Student: The target is the CTP/GMP synthase operon protein from Halobacteria.

Its sequence is: MSMDAIVAGPDEDDIGEALEAAGADVARVTGVLSRPTLEEAGVLEAELYVLTDVSEATTIPIVCDLNDEIRTVVYARETIPDFIKGQLDLAVDPQLMDAAVVADELTS

The starting minibinder is: SAELMAKRIEDYIQQMGARSLEPNYRLLKRKLEMDIKEAEKEGNDPKLLEELKEHVKVLDEEYEKRKKELEEEAKNQ

Tutor: Every structure and outcome here reflects a computed view of the interface rather than a laboratory measurement.

Student: What does the first round's binder edit, Lys31Arg, do?

Tutor: It is expected to reduce affinity. Lys31, on the binder's second helix, rests against the target's Met97. Arginine keeps that contact and the positive charge, and also reaches target Val101, so the contacts alone don't explain the setback. The starting design remains the current lead.

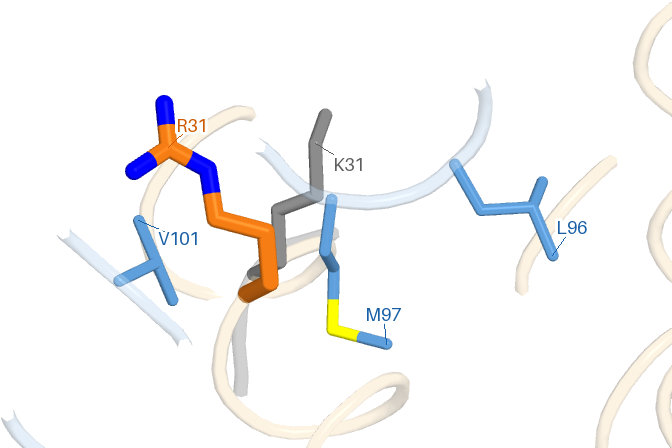
Lys31Arg is shown with the old side chain in gray, the new one in orange, and target Leu96, Met97 and Val101 in blue. Each close-up shows one of several predicted models, with close polar atoms joined by dashes; the discussion ignores those that don't recur across predictions.

Student: How about Arg19Phe, in the loop between the first two helices?

Tutor: That is predicted to be damaging. Arg19 forms a salt bridge with target Asp89 and lies against Gln87, whereas phenylalanine meets target Gly86 instead. An uncharged ring probably cannot make up for the lost charge pair.

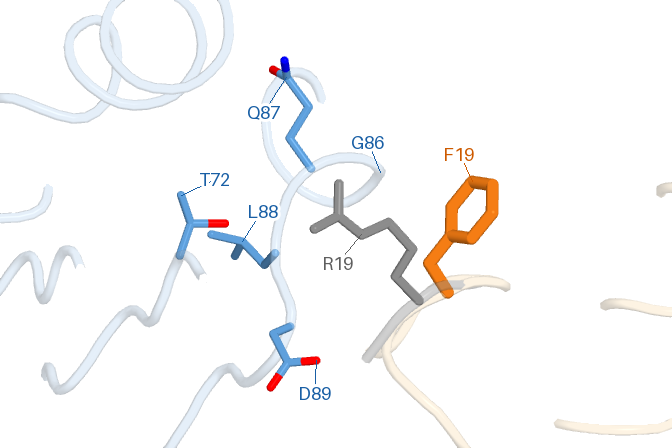
Arg19Phe appears beside target Gly86, Gln87 and Asp89.

Student: What happens with Tyr12Ile/Gln15Asp/Ser20Val?

Tutor: A large drop in affinity is expected. In the current lead, Tyr12 on the first helix covers target Leu96 and Met97, Gln15 hydrogen-bonds to the backbone of target Ile80, and Ser20 only grazes the surface. The variant cannot be placed reliably, and no single edit can take the blame.

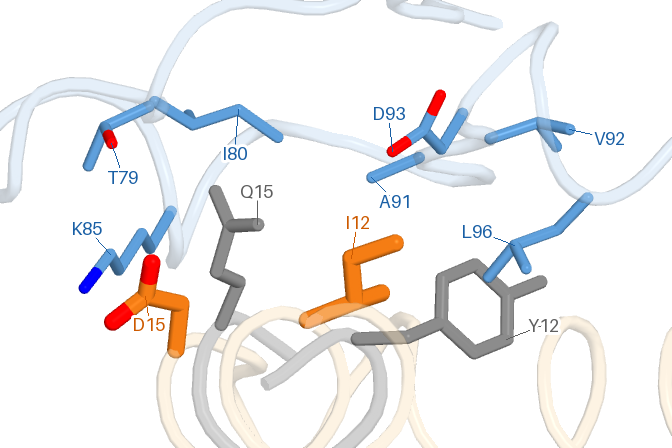
Tyr12Ile and Gln15Asp are drawn with target Thr79, Ile80, Ala91 and Leu96.

Student: And Gly17Trp on its own?

Tutor: It is predicted to be severely damaging. Gly17 sits in the binder's loop, just brushing target Lys85, and with tryptophan no convincing complex emerges. The turn may need glycine's backbone freedom, or it may lack room for a large ring.

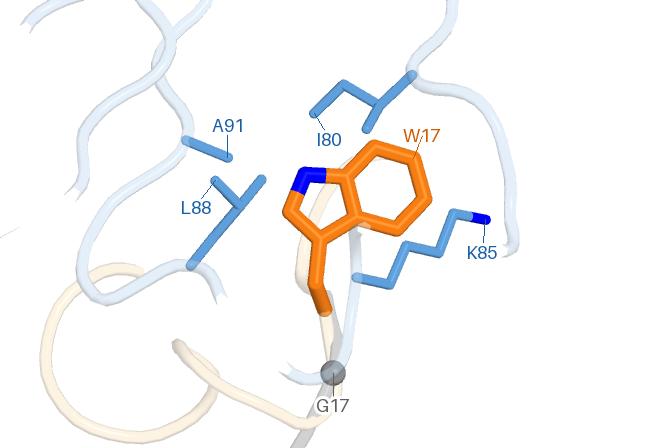
Gly17Trp is laid onto the earlier design's pose, near target Ile80, Lys85 and Leu88.

Student: The next round combines Arg8Glu/Gly17Leu/Lys31Leu. How does it fare?

Tutor: The combination is expected to reduce affinity, and its position on the target is uncertain. It reverses a charge near target Gln95 and Leu96, replaces the loop glycine, and removes the lysine lying against target Met97. Any of these could contribute.

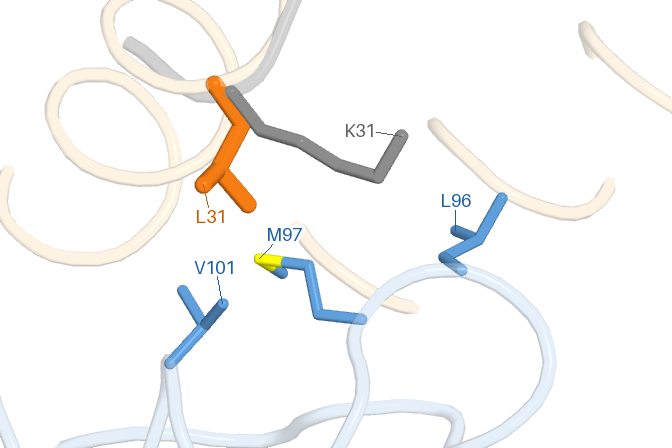
Lys31Leu is superimposed on the earlier pose, with target Leu96, Met97 and Val101.

Student: What about Met5Phe/Tyr12Phe/Arg30Trp?

Tutor: Together they are predicted to be highly damaging. The binder's Met5 and Tyr12 both touch target Leu96, while its Arg30 pairs with target Glu105. The edits remove a hydroxyl and a charge while adding aromatic bulk, but there is no dependable structure to show which matters.

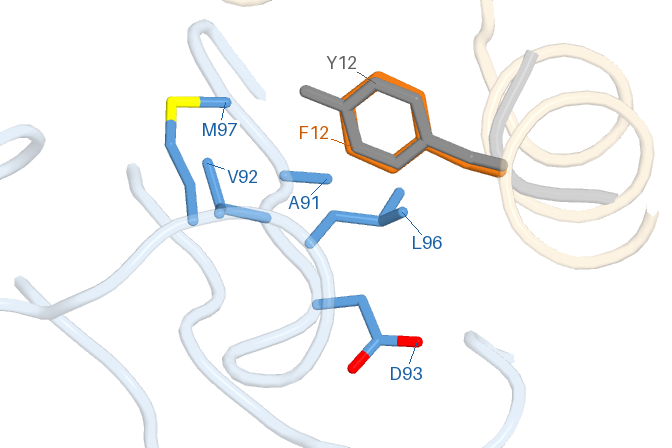
Tyr12Phe is seen among target Ala91, Val92, Asp93, Leu96 and Met97.

Student: And Arg8Trp/Tyr12Phe/Arg19Ala?

Tutor: This set is expected to reduce affinity sharply, leaving no clear binding arrangement. Alanine cannot keep Arg19's salt bridge to target Asp89, and tryptophan adds bulk where Arg8 skims the target. Tyr12Phe recurs, but again in company, so its own effect is unknown.

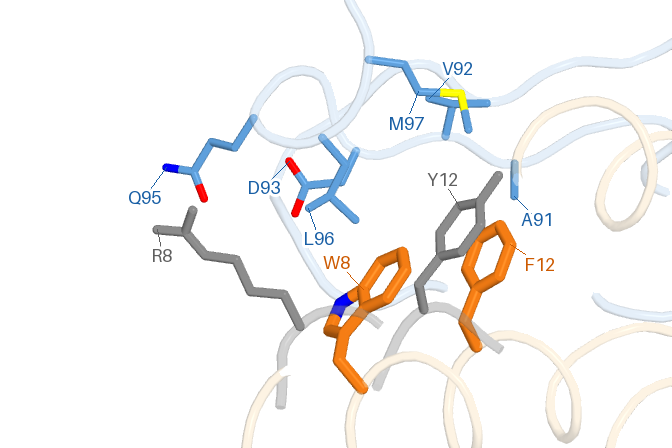
Arg8Trp and Tyr12Phe are shown with target Asp93, Gln95, Leu96 and Met97.

Student: How does Leu27Phe, on the second helix, turn out?

Tutor: It is predicted to be damaging. Leu27 nestles against the target's Leu90, Met97 and Glu105. Phenylalanine keeps those neighbors and adds Val101 and Val102, while the binder's Gln15 loses touch with target Thr79. Perhaps the ring shifts how the binder sits; more contacts need not mean a better fit.

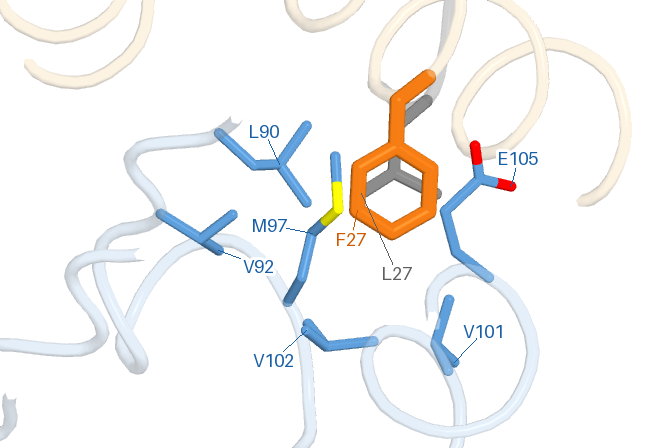
Leu27Phe faces target Leu90, Met97, Val101, Val102 and Glu105.

Student: What comes of Ser20Glu/Asn24Trp/Leu27Arg?

Tutor: Affinity is expected to fall steeply. The binder gives up Asn24, which hydrogen-bonds to the backbone of target Ala91, and puts a charge in Leu27's largely nonpolar site. The new glutamate might also repel target Asp89. With no trustworthy placement, these explanations remain guesses.

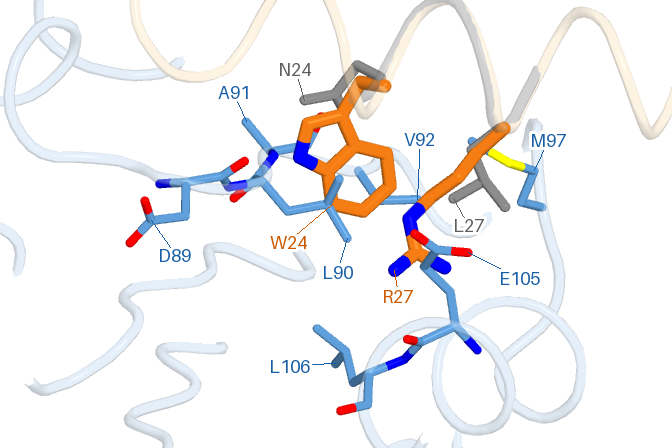
Asn24Trp and Leu27Arg are overlaid on the earlier pose beside target Leu90, Ala91 and Met97.

Student: What does Gln15Phe do?

Tutor: It is expected to reduce affinity. The ring lies against target Ile80, Lys85 and Ala91, and a backbone hydrogen bond to Lys85 appears. However, glutamine's bond to the Ile80 backbone disappears, as does binder Met16's contact with Ala91. That polar link may be worth more than added nonpolar surface.

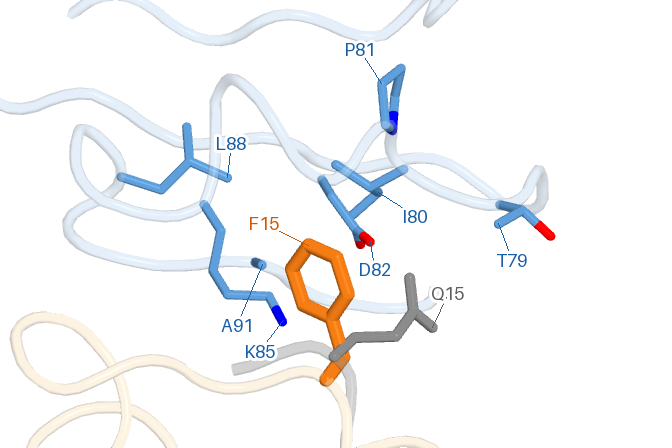
Gln15Phe is pictured with target Thr79, Ile80, Lys85 and Ala91.

Student: And Arg19His?

Tutor: The swap is predicted to be damaging. Histidine hydrogen-bonds to target Asp89, but the salt bridge and the contact with target Gln87 are gone. Since histidine is shorter and mostly neutral, this suggests, as phenylalanine does, that the site prefers arginine's reach and charge.

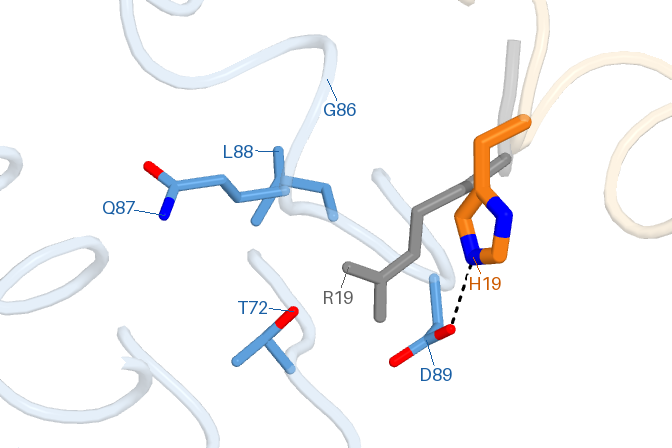
Arg19His appears with target Gln87, Leu88 and Asp89.

Student: How about Asn24Ser, on the second helix?

Tutor: It is expected to enhance affinity, and this variant becomes the current lead. Serine keeps the hydrogen bond to the backbone of target Ala91 while shedding asparagine's packing against Leu90 and Ala91. The binder's Ser20 now meets target Leu90 and forms a backbone-to-backbone hydrogen bond with Leu88. A smaller side chain plausibly lets the helix settle closer.

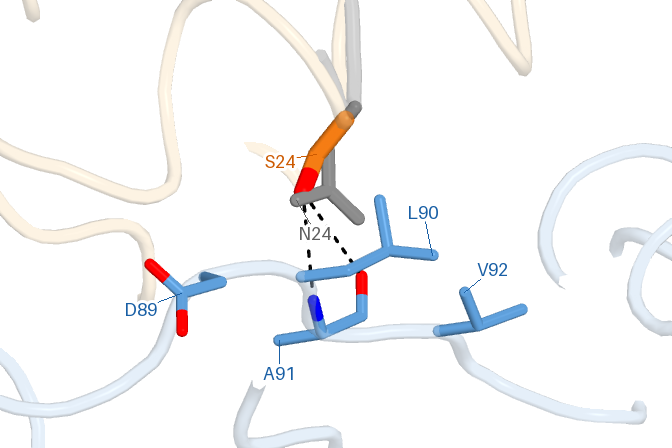
Asn24Ser is shown alongside target Asp89, Leu90, Ala91 and Val92.

Student: What happens with Lys31Gly?

Tutor: That is predicted to be advantageous, and it joins Ser24 in the current lead. Position 31 loses its contact with target Met97, but binder Arg8 gains a salt bridge to target Asp93 and leans on Leu96, while binder Leu27 reaches target Val102. Glycine usually destabilizes helices, so the benefit may come from making room for contacts elsewhere.

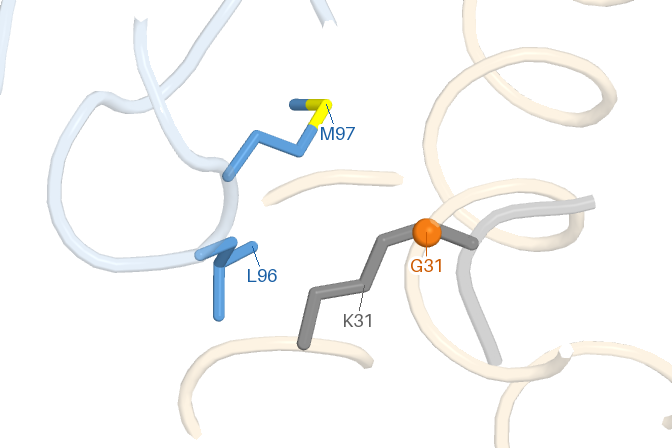
Lys31Gly is drawn next to target Leu96 and Met97.

Student: And Gln15Ala/Gly17Gln/Met34Ile?

Tutor: These are expected to reduce affinity greatly. They remove the side chain that bonds to target Ile80, replace the loop glycine, and reshape the binder's Met34, which rests on target Val101. The modelled complex is too uncertain to suggest which matters most.

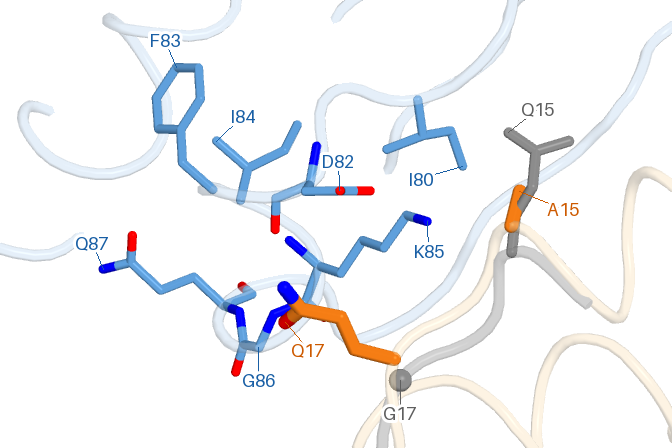
Gln15Ala and Gly17Gln are mapped onto the earlier pose near target Ile80, Asp82 and Lys85.

Student: What about Ser24Ala?

Tutor: It is predicted to be damaging. Without the hydroxyl, position 24 loses its hydrogen bond to target Ala91 and only skims Leu90 and Ala91. A new salt bridge between binder Arg26 and target Glu105 apparently fails to compensate, so smallness alone seems insufficient here.

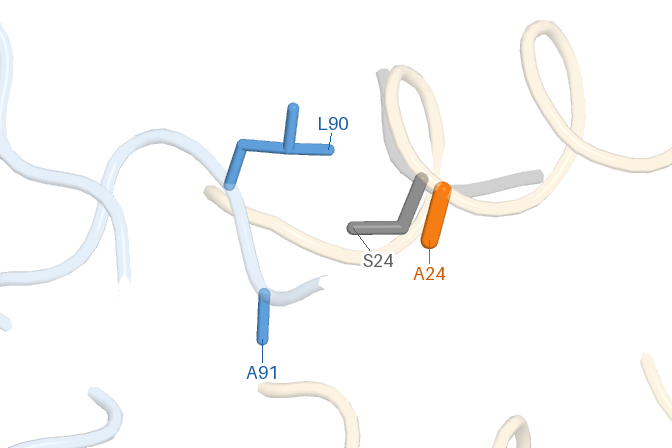
Ser24Ala sits opposite target Leu90 and Ala91.

Student: How does Leu28Tyr fare?

Tutor: Affinity is expected to decline. Both side chains lie against target Leu96 and Met97, but farther along the second helix, the binder's Met34 loses contact with target Val101. The larger ring may nudge that helix, and the current lead keeps leucine.

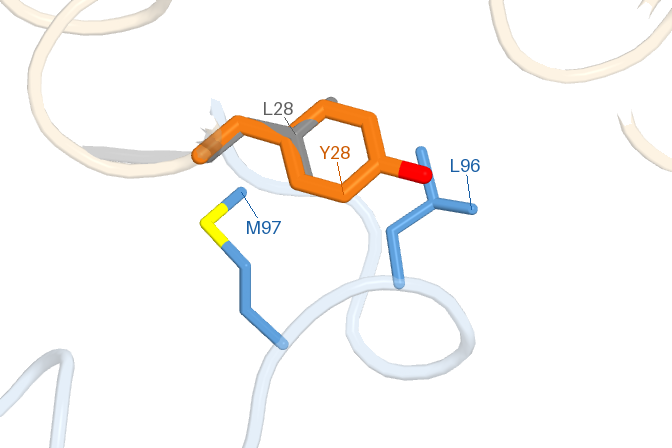
Leu28Tyr is displayed with target Leu96 and Met97.

Student: What comes of Gln15Tyr/Arg30Asn/Met34Tyr?

Tutor: The set is predicted to be strongly damaging. In the current lead, Arg30 forms salt bridges with target Asp104 and Glu105, which neutral asparagine cannot keep. Bulky tyrosines also replace Gln15, bonded to target Ile80, and Met34, lying on target Val101. The variant's placement is unreliable, and the edits' separate effects are unknown.

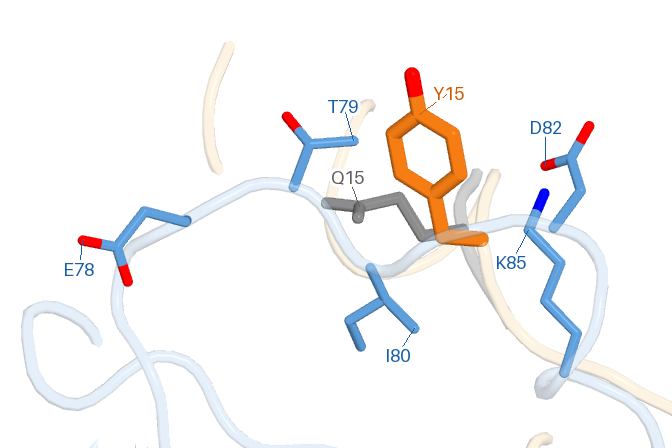
Gln15Tyr is pictured near target Thr79, Ile80, Asp82 and Lys85.

Student: And Ser20Thr/Leu28Tyr/Leu59Ala?

Tutor: This trio is predicted to be advantageous, and all of it enters the current lead. Thr20 keeps serine's contact with target Leu88 but not Leu90, Tyr28 covers the same residues as leucine, and position 59, on the third helix, makes no lasting contact with the target before or after. Binder Arg19 gains packing and a hydrogen bond at target Leu88, and binder Gln15 gains a backbone hydrogen bond to target Lys85. Meanwhile, Met5 and Gln15 let go of target Leu96 and Thr79, respectively. Since Leu28Tyr alone is unfavorable, one or both partners probably offset or accommodate it.

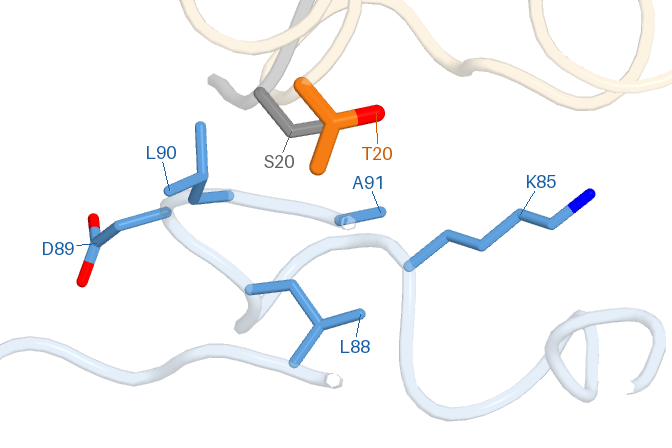
Ser20Thr is shown among target Lys85, Leu88, Asp89 and Leu90.

Student: What does Arg8Gln/Gln15Tyr/Ser24Gln do?

Tutor: It is expected to reduce affinity sharply. The binder loses the charge that pairs Arg8 with target Asp93, and larger side chains replace Gln15 and Ser24, which hydrogen-bond to the backbones of target Ile80 and Ala91. Any of these might matter, but no credible complex emerges to tell them apart.

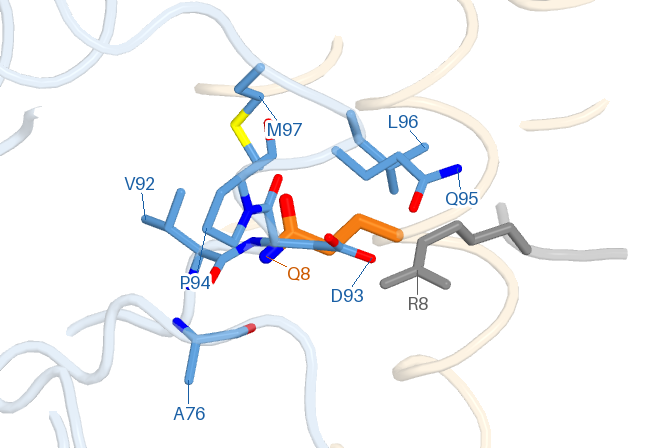
Arg8Gln is laid onto the earlier pose beside target Asp93, Gln95 and Leu96.

Student: Which design comes out best overall?

Tutor: The current lead, carrying Ser20Thr/Asn24Ser/Leu28Tyr/Lys31Gly/Leu59Ala. Together these edits are expected to enhance affinity greatly over the start, and the interface is predicted with confidence.

Its sequence is: SAELMAKRIEDYIQQMGARTLEPSYRLYKRGLEMDIKEAEKEGNDPKLLEELKEHVKVADEEYEKRKKELEEEAKNQ

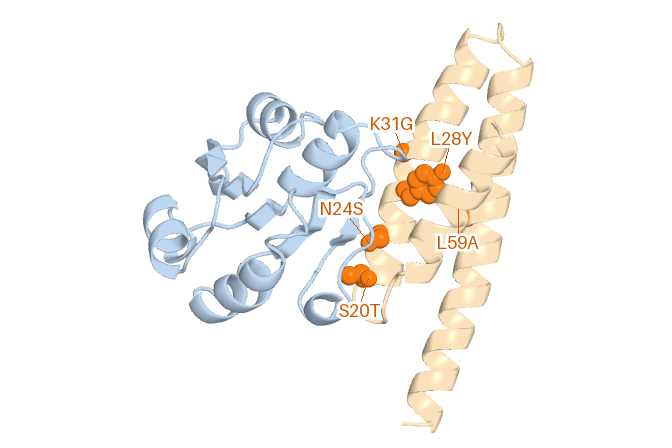
The whole final complex shows the target in pale blue and the binder in pale orange, with side chains that differ from the start as orange spheres.

Student: So what does this target want from a binder?

Tutor: The predictions favor nonpolar cover for target Leu90, Ala91, Leu96, Met97, Val101 and Val102, supplied by the binder's Tyr12, Met16, Leu27, Tyr28 and Met34. Around that patch, they favor binder arginines facing target acids: Arg8 with Asp93, Arg19 with Asp89, and Arg30 with Asp104 and Glu105, although only Arg19 is edited in isolation. They also favor hydrogen bonds to the target's backbone, from glutamine at binder position 15 to Ile80 and from a small serine at position 24 to Ala91, along with glycine at binder positions 17 and 31.

They disfavor aromatic rings at binder positions 15, 17, 19 and 27, and removing the hydroxyl at position 24. Tyrosine at position 28 fares well only alongside Thr20 and Ala59. In these predictions, making room while keeping the polar links generally serves better than adding bulk.